The target is a PemK-like protein: MTLSPGQIVLVDWRDALPKEPNRRRPAIVVEDADLFDPAYPNVILVPLTDDPGLAIPDLCVDIQPSAENGCSKPCFALAHHVTTTSKHRITVTGSHVSASQLSQIRHRIALAIGLD

The starting binder is a nanobody, numbered sequentially along its chain: QVQLQESGGGLVQAGGSLRLSCAASGHTSSLLAMGWFRQAPGKEREFVGAIILSNDITSYADSVKDRFTISRDNAKNTVYLEMNNLKPEDTAVYYCAAAGEEGDNVFAPESYAYWGQGTQVTVSS

A model of the two together, with the target as the first chain:
């Protein structure tokens, strides 16, 4: 499984959604591709959501629908929810955020963890 | 409830063109996007393209980009797939699908709550 920074994947959060149907949710690959062997079992992701109640304005990046990102409605990249998961839980898509959006998301991760 | 009806499938020679139609009926005001998927025998269903209904932004699989075009007729709740320069590998059953508010990403089949019955497209070499 080959993953690229800025690529959108679908994540099976089954353990996080115990009573819902098995529905995958979008997330953005944010790890530095040069630091990780493709065989490494986990990937670093930032979730996408349409729930404004989870957005912290200085820590999220607004993502508007585009042909490249495939978002069906406006959504937020939640940099402060950066996480890791097993590659067995993800499905790749042909969609991605822009390089500018990826850079903004990575900057917000740095802010969220106390890096200036 | 939304019902989807595809039409326009058939047999066409390689290099030819075909237009598929998908008419949506029922509670269509809640739909955010409509998409096309295809499935060849023995393969998984794959994304072909989609249109976001609020602003007509279209997305396409790389394999069909520049050959296929999606458009729609607002008045008829109908989406079209114009297929040009068809190749034998385009042979499949083509499905129309529609996404409501729970759908997040047009590339994902899980975003689509409603599916048509499919229409066969066969491209002879």
């Amino acid at each position: 499984m080959t993953l690229s920074p800025g690529q959108i994947v679908l994540v099976d959060w089954r353990d996080a959604l115990p009573k819902e149907p098995n529905r995958r949710r979008p997330a953005i690959v944010v790890e530095d591709a040069d630091l990780f062997d493709p065989a490494y079992p986990n990937v670093i992701l930032v979730p996408l959501t349409d729930d404004p109640g989870l957005a912290i304005p200085d820590l999220c990046v607004d993502i508007q629908p585009s042909a490249e990102n495939g978002c069906s409605k406006p959504c937020f990249a939640l940099a402060h929810h950066v996480t890791t998961t097993s590659k067995h839980r993800i499905t790749v898509t042909g969609s991605h955020v822009s390089a500018s959006q990826l850079s903004q998301i990575r900057h917000r991760i740095a802010l969220a963890i106390g890096l200036d | 409830q939304v019902q989807l009806q595809e039409s326009g499938g058939g047999l066409v020679q390689a290099g030819g063109s075909l237009r598929l139609s998908c008419a949506a009926s029922g509670h269509t005001s809640s739909l955010l996007a409509m998409g096309w998927f295809r499935q060849a025998p023995g393969k998984e269903r794959e994304f072909v393209g989609a249109i976001i209904l609020s602003n007509d932004i279209t997305s396409y699989a790389d394999s069909v980009k520049d050959r296929f075009t999606i458009s729609r007729d607002n008045a008829k709740n109908t989406v079209y797939l114009e297929m040009n320069n068809l190749k034998p590998e385009d042979t499949a059953v083509y499905y129309c699908a529609a996404a409501g508010e729970e759908g997040d990403n047009v590339f994902a089949p899980e975003s689509y709550a409603y599916w048509g019955q499919g229409t066969q497209v066969t491209v002879s070499s």

The site centres on target residues S66 to K73, a loop running into a strand. The binder's CDR3 makes backbone hydrogen bonds to target G70, S72 and K73 and reaches across to L10 and R24, while CDR2 rests against S66, A67 and S72. All structures here are computed, and every verdict on binding comes from a prediction, not a measurement. Each mutant is compared with its parent, the best design so far.

## Mutant 1

Problem: What does G103->E + V106->P + F107->Q do in CDR3?

Solution: It scores far below the parent. Binder G103 and V106 originally make backbone hydrogen bonds to target S72 and G70, and F107 lies against G70, G94 and S95. The mutant cannot be placed reliably. Proline's lack of a backbone NH is one possible cause.

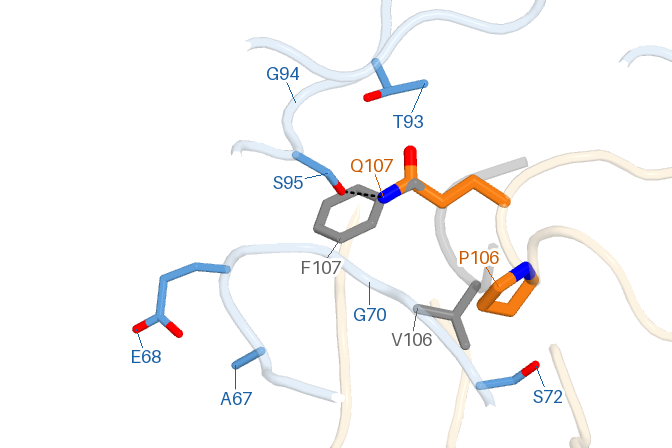
F107->Q + V106->P near target G70 and S95, with old side chains gray, new ones orange and target residues blue. Each close-up shows one of several predicted models, with close polar atoms joined by dashes; the text counts only contacts that most of the models share.

## Mutant 2

Problem: How does an aromatic ring fare, with N105->F?

Solution: Predicted binding is stronger, and this becomes the parent. The asparagine's hydrogen bond to the target's N69 backbone gives way to ring contacts with I8, L10, P26 and T93, while G70 stays in reach. Covering this largely nonpolar patch probably outweighs the lost bond.

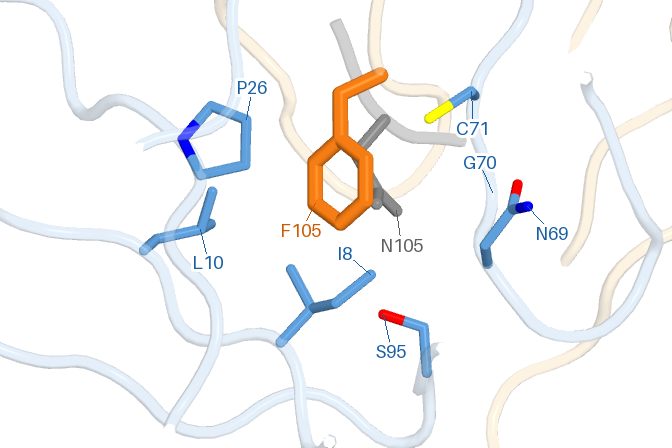
N105->F with target I8, L10, P26 and N69.

## Mutant 3

Problem: What follows from S59->M + D104->P + F107->H?

Solution: The predicted effect is negative. Binder M59 touches target G70 but lacks serine's bond to the A67 backbone. P104 keeps the bonds to target S72 but loses a salt bridge to R25, and H107 trades contact with G70 for a bond to S95. Any of these could contribute.

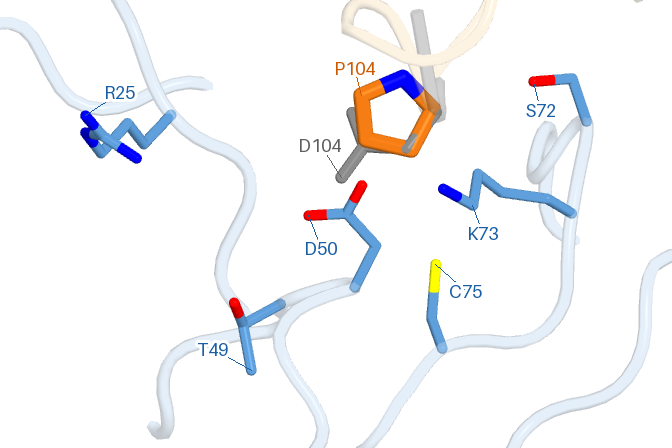
D104->P with target R25, D50, S72 and K73.

## Mutant 4

Problem: Where does V106->N + F107->Q + S111->M land?

Solution: Far below the parent. Binder N106 keeps its backbone bond to target G70 but loses the packing there. Q107 leaves target T93 and S95, and M111 reaches L10. Making neighbouring hydrophobic side chains polar is a plausible cost.

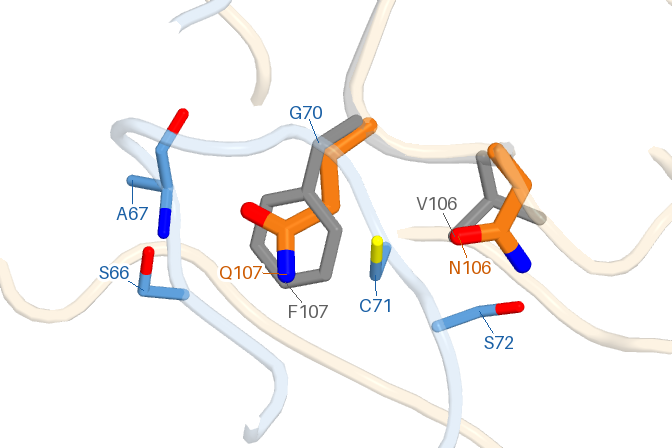
F107->Q + V106->N near target G70 and C71, with the old binder laid onto the new pose.

## Mutant 5

Problem: What about S59->V + F105->Y + A108->L?

Solution: Predicted binding is about the same, so the parent stays. Binder Y105 hydrogen-bonds to target T93 and S95 but leaves I8 and P26. V59 touches target A67 without bonding to it, and L108 still meets L10. Gains and losses may cancel.

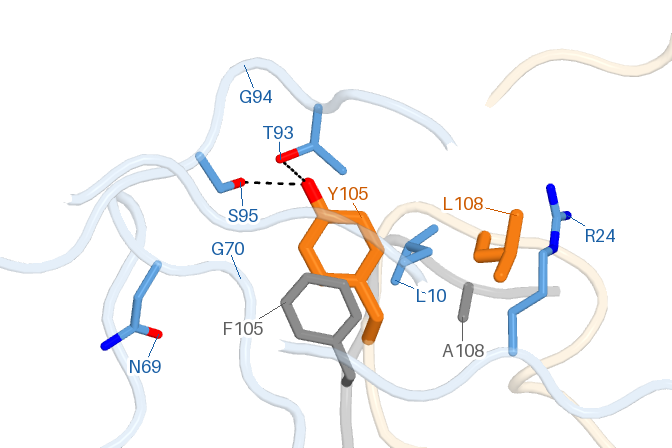
F105->Y + A108->L with target L10, T93 and S95.

## Mutant 6

Problem: Which way does A33->G + P109->D move the prediction?

Solution: It is expected to reduce affinity. Binder D109 forms a salt bridge with target R24, which proline only grazes, while G33 loses a faint contact with S72. The contacts do not explain the drop, though both changes could loosen the binder's loops.

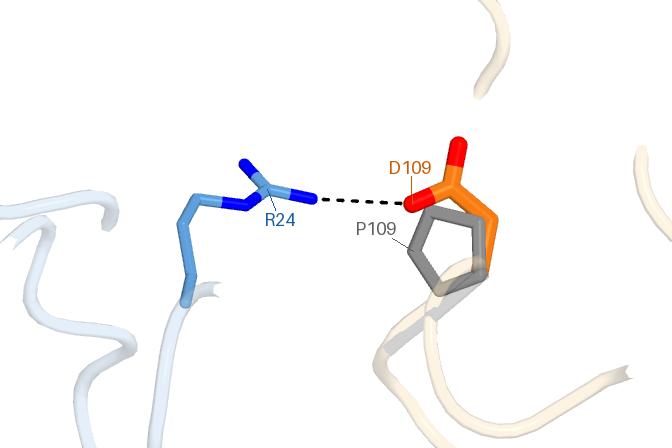
P109->D beside target R24.

## Mutant 7

Problem: How does I57->F + V106->T + E110->Y compare?

Solution: Predicted binding is weaker. Binder F57 meets target S66 and A67 as before, and T106 adds a bond to G70. Y110 lies against target R23 and P26, giving up glutamate's salt bridge and hydrogen bond to R24. Binder E44 now pairs with that arginine, apparently without making up the losses.

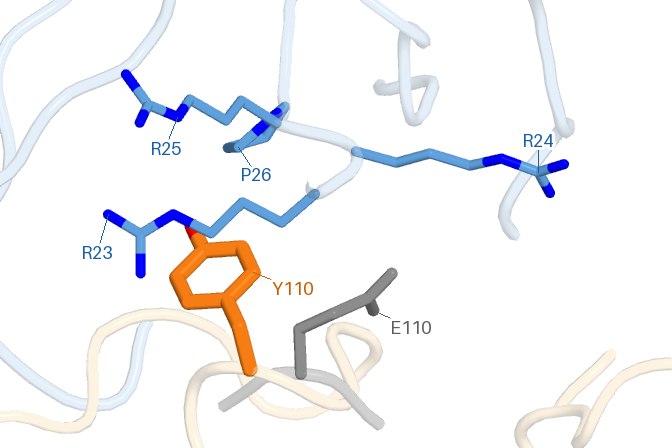
E110->Y with target R23, R24 and P26.

## Mutant 8

Problem: What happens with S59->L + F105->L + E110->N?

Solution: The predicted effect is strongly negative. Binder L105 still covers target I8, L10 and P26, but N110 lets go of R23 and R24, and L59 loses the bond to A67. The lost polar contacts are likely contributors, though none is tested alone.

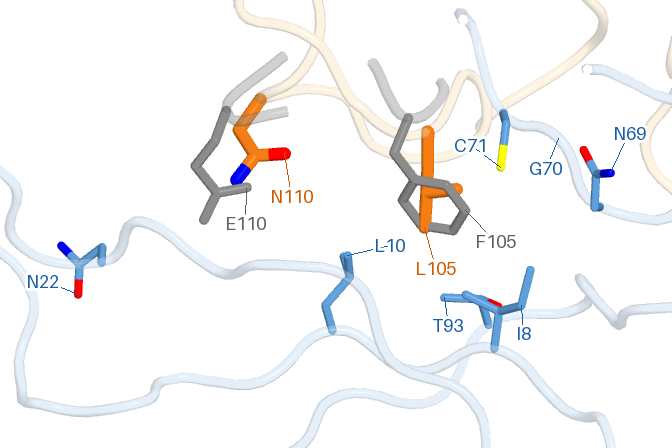
F105->L + E110->N with target I8, L10 and N22.

## Mutant 9

Problem: What does an amide do, with F105->Q?

Solution: The mutant scores below the parent. Glutamine restores the bond to the target's N69 backbone but keeps only P26 among the ring's partners. This supports the idea that nonpolar coverage matters more here than that bond.

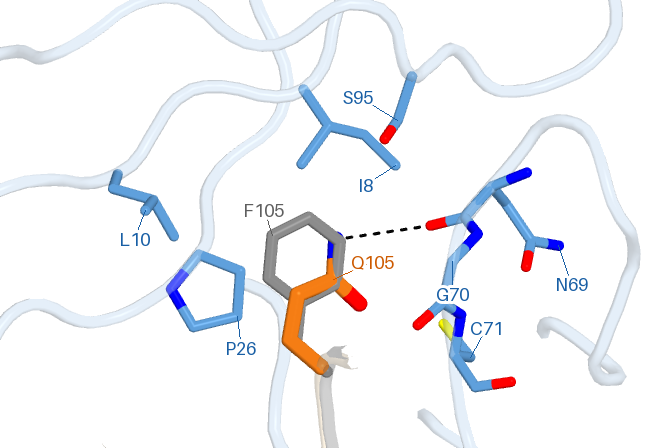
F105->Q with target P26 and N69.

## Mutant 10

Problem: And a larger ring, F105->W?

Solution: Predicted binding is much weaker. Tryptophan keeps most of the patch, exchanges target P26 for C71 and bonds to the N69 backbone. Meanwhile, binder D104 and E110 lose their packing against target K73 and R24. The bulkier ring may displace the surrounding loop.

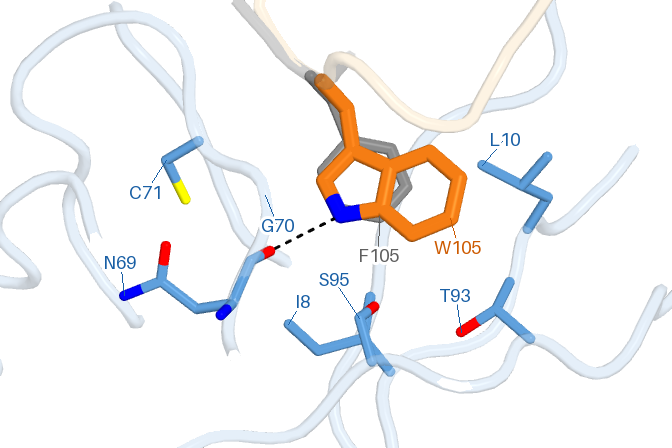
F105->W with target I8, L10, N69 and C71.

## Mutant 11

Problem: What comes of removing a charge with D104->N?

Solution: This is expected to reduce affinity. Binder D104 sits near the like-charged target D50 but pairs with R25. Asparagine bonds to D50 and forfeits the salt bridge, while binder F105 shifts from target I8, L10 and G70 toward L48 and C71. Relieving the repulsion does not seem sufficient by itself.

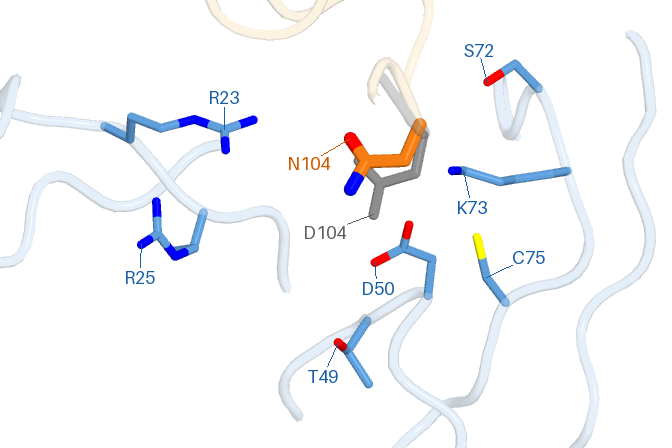
D104->N with target R25, D50 and S72.

## Mutant 12

Problem: How does E102->D + D104->A fare?

Solution: It scores above the parent, and both changes carry forward. Binder A104 keeps the backbone bonds to target S72 and rests, uncharged, against D50 and K73, while D102 only brushes D50. Binder F105 moves toward target L48, T49 and C71. Asparagine also removes the charge and shifts that ring, so alanine's small size may matter, although D102 could share the credit.

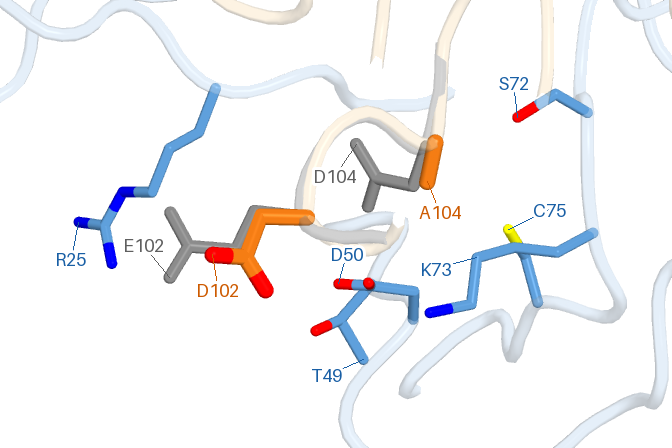
E102->D + D104->A with target R25, D50 and K73.

## Mutant 13

Problem: What is the effect of I57->W + D102->E?

Solution: The predicted effect is negative. Binder W57 gains target P65 but leaves A67, and the restored E102 has no stable partner. Either the bulk in CDR2 or the reversal could be responsible.

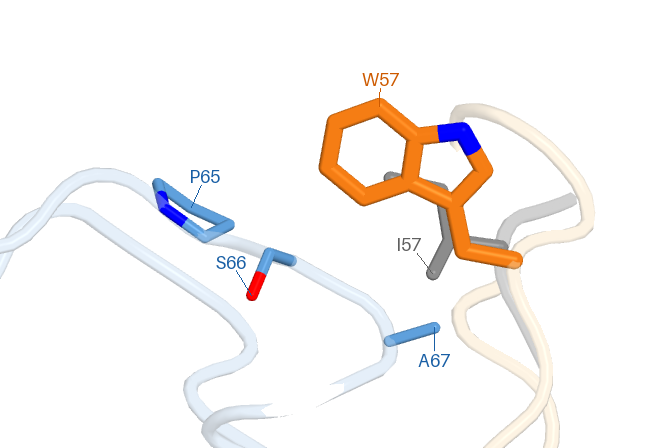
I57->W with target P65, S66 and A67.

## Mutant 14

Problem: Where does L31->I + T58->I + A108->V score?

Solution: Below the parent. Binder residue 31 stays off the target, 58 still skims target A67, and 108 still meets L10. Binder E110 loses its packing against target R24, perhaps nudged by the branched valine, but the changed residues' own contacts explain little.

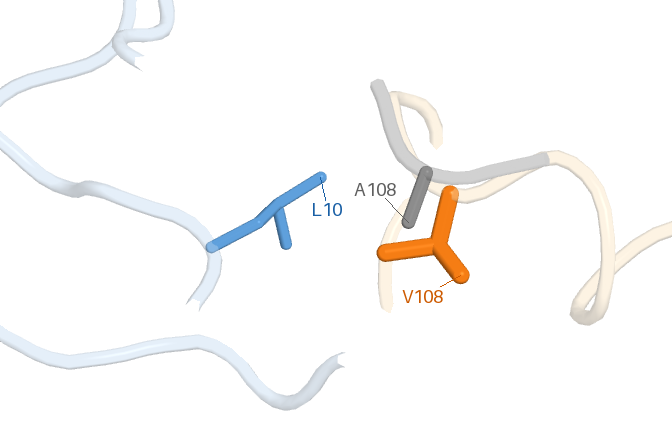
A108->V beside target L10.

## Mutant 15

Problem: What does L32->M + A104->L bring?

Solution: Weaker predicted binding. Binder M32 keeps the contact with target K73, while L104 moves from D50 and K73 to T49 and C75. Binder F105 returns to target I8, L10 and G70, suggesting that leucine competes with the ring for space.

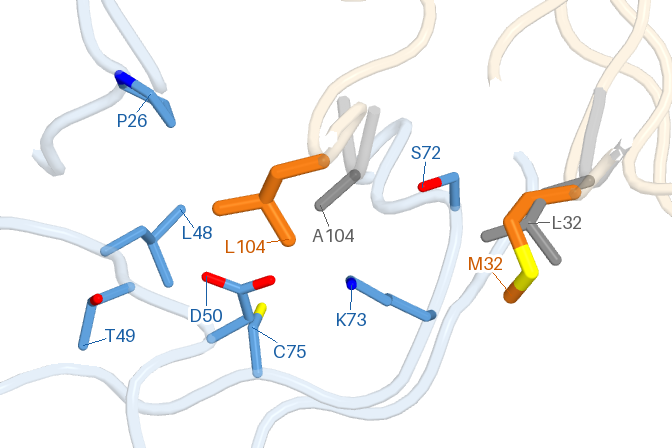
L32->M + A104->L with target T49, K73 and C75.

## Mutant 16

Problem: How does CDR2 respond to I52->Y?

Solution: The change is expected to reduce affinity sharply. Isoleucine rests on target S72, whereas tyrosine lies against S66 and bonds to the S66 and C71 backbones. The new bonds apparently cannot replace a compact fit beside S72.

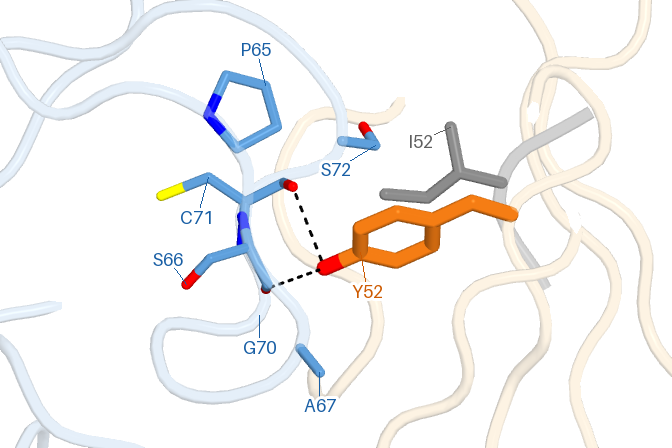
I52->Y with target S66, C71 and S72.

## Mutant 17

Problem: What results from N55->G + T58->I + P109->E?

Solution: The predicted effect is positive, and the changes are kept. As before, binder residue 55 has no lasting contact, and 58 and 109 only graze target A67 and R24. Binder I57 gains target P65, but the contacts offer little further explanation. Glycine might ease a turn, or glutamate might suit the nearby arginine.

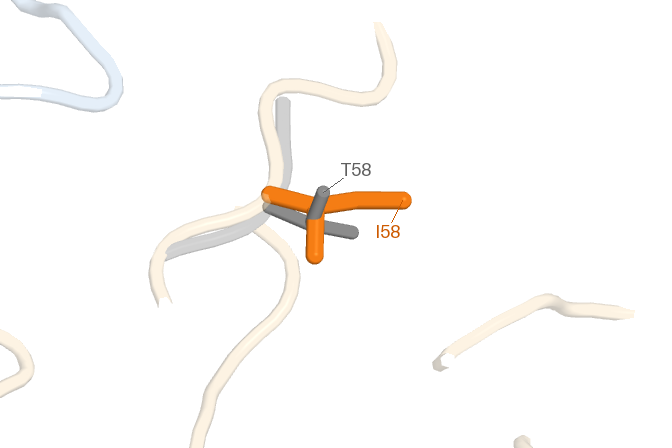
T58->I, with no target residue close enough to be drawn.

## What this target wants

Mutant 17 is the best design, scoring far above the start with a confidently predicted interface. It carries N55->G + T58->I + E102->D + D104->A + N105->F + P109->E.

Its sequence is: QVQLQESGGGLVQAGGSLRLSCAASGHTSSLLAMGWFRQAPGKEREFVGAIILSGDIISYADSVKDRFTISRDNAKNTVYLEMNNLKPEDTAVYYCAAAGEDGAFVFAEESYAYWGQGTQVTVSS

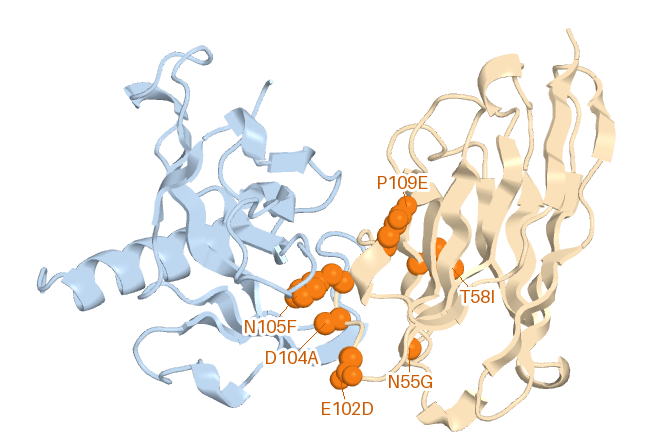
The final complex, with the target pale blue, the binder pale orange and side chains that differ from the start as orange spheres.

The predictions favor a CDR3 whose backbone, at binder positions 101, 103, 104 and 106, hydrogen-bonds to target G70, S72 and K73, with nonpolar side chains alongside. Phenylalanine at binder 105 is the only gain traced to a single change. In the final model it meets target P26, L48, T49, C71 and C75, while binder F107 covers the patch around target I8, L10 and T93.

Around these rings, the favored binder has a small alanine at 104 and 108, valine at 106 and compact isoleucines at 52 and 57. It also keeps S59 for the target's A67 backbone and an acidic E110 for target R24. Apart from I52, these preferences rest mainly on combined changes and are less certain.

The predictions disfavor amides or tryptophan at binder 105, asparagine at 104 and tyrosine at 52. Mutants that make 106 or 107 polar, or remove the charge at 110, also score lower. At this site, an added hydrogen bond is seldom predicted to repay a loss of close packing.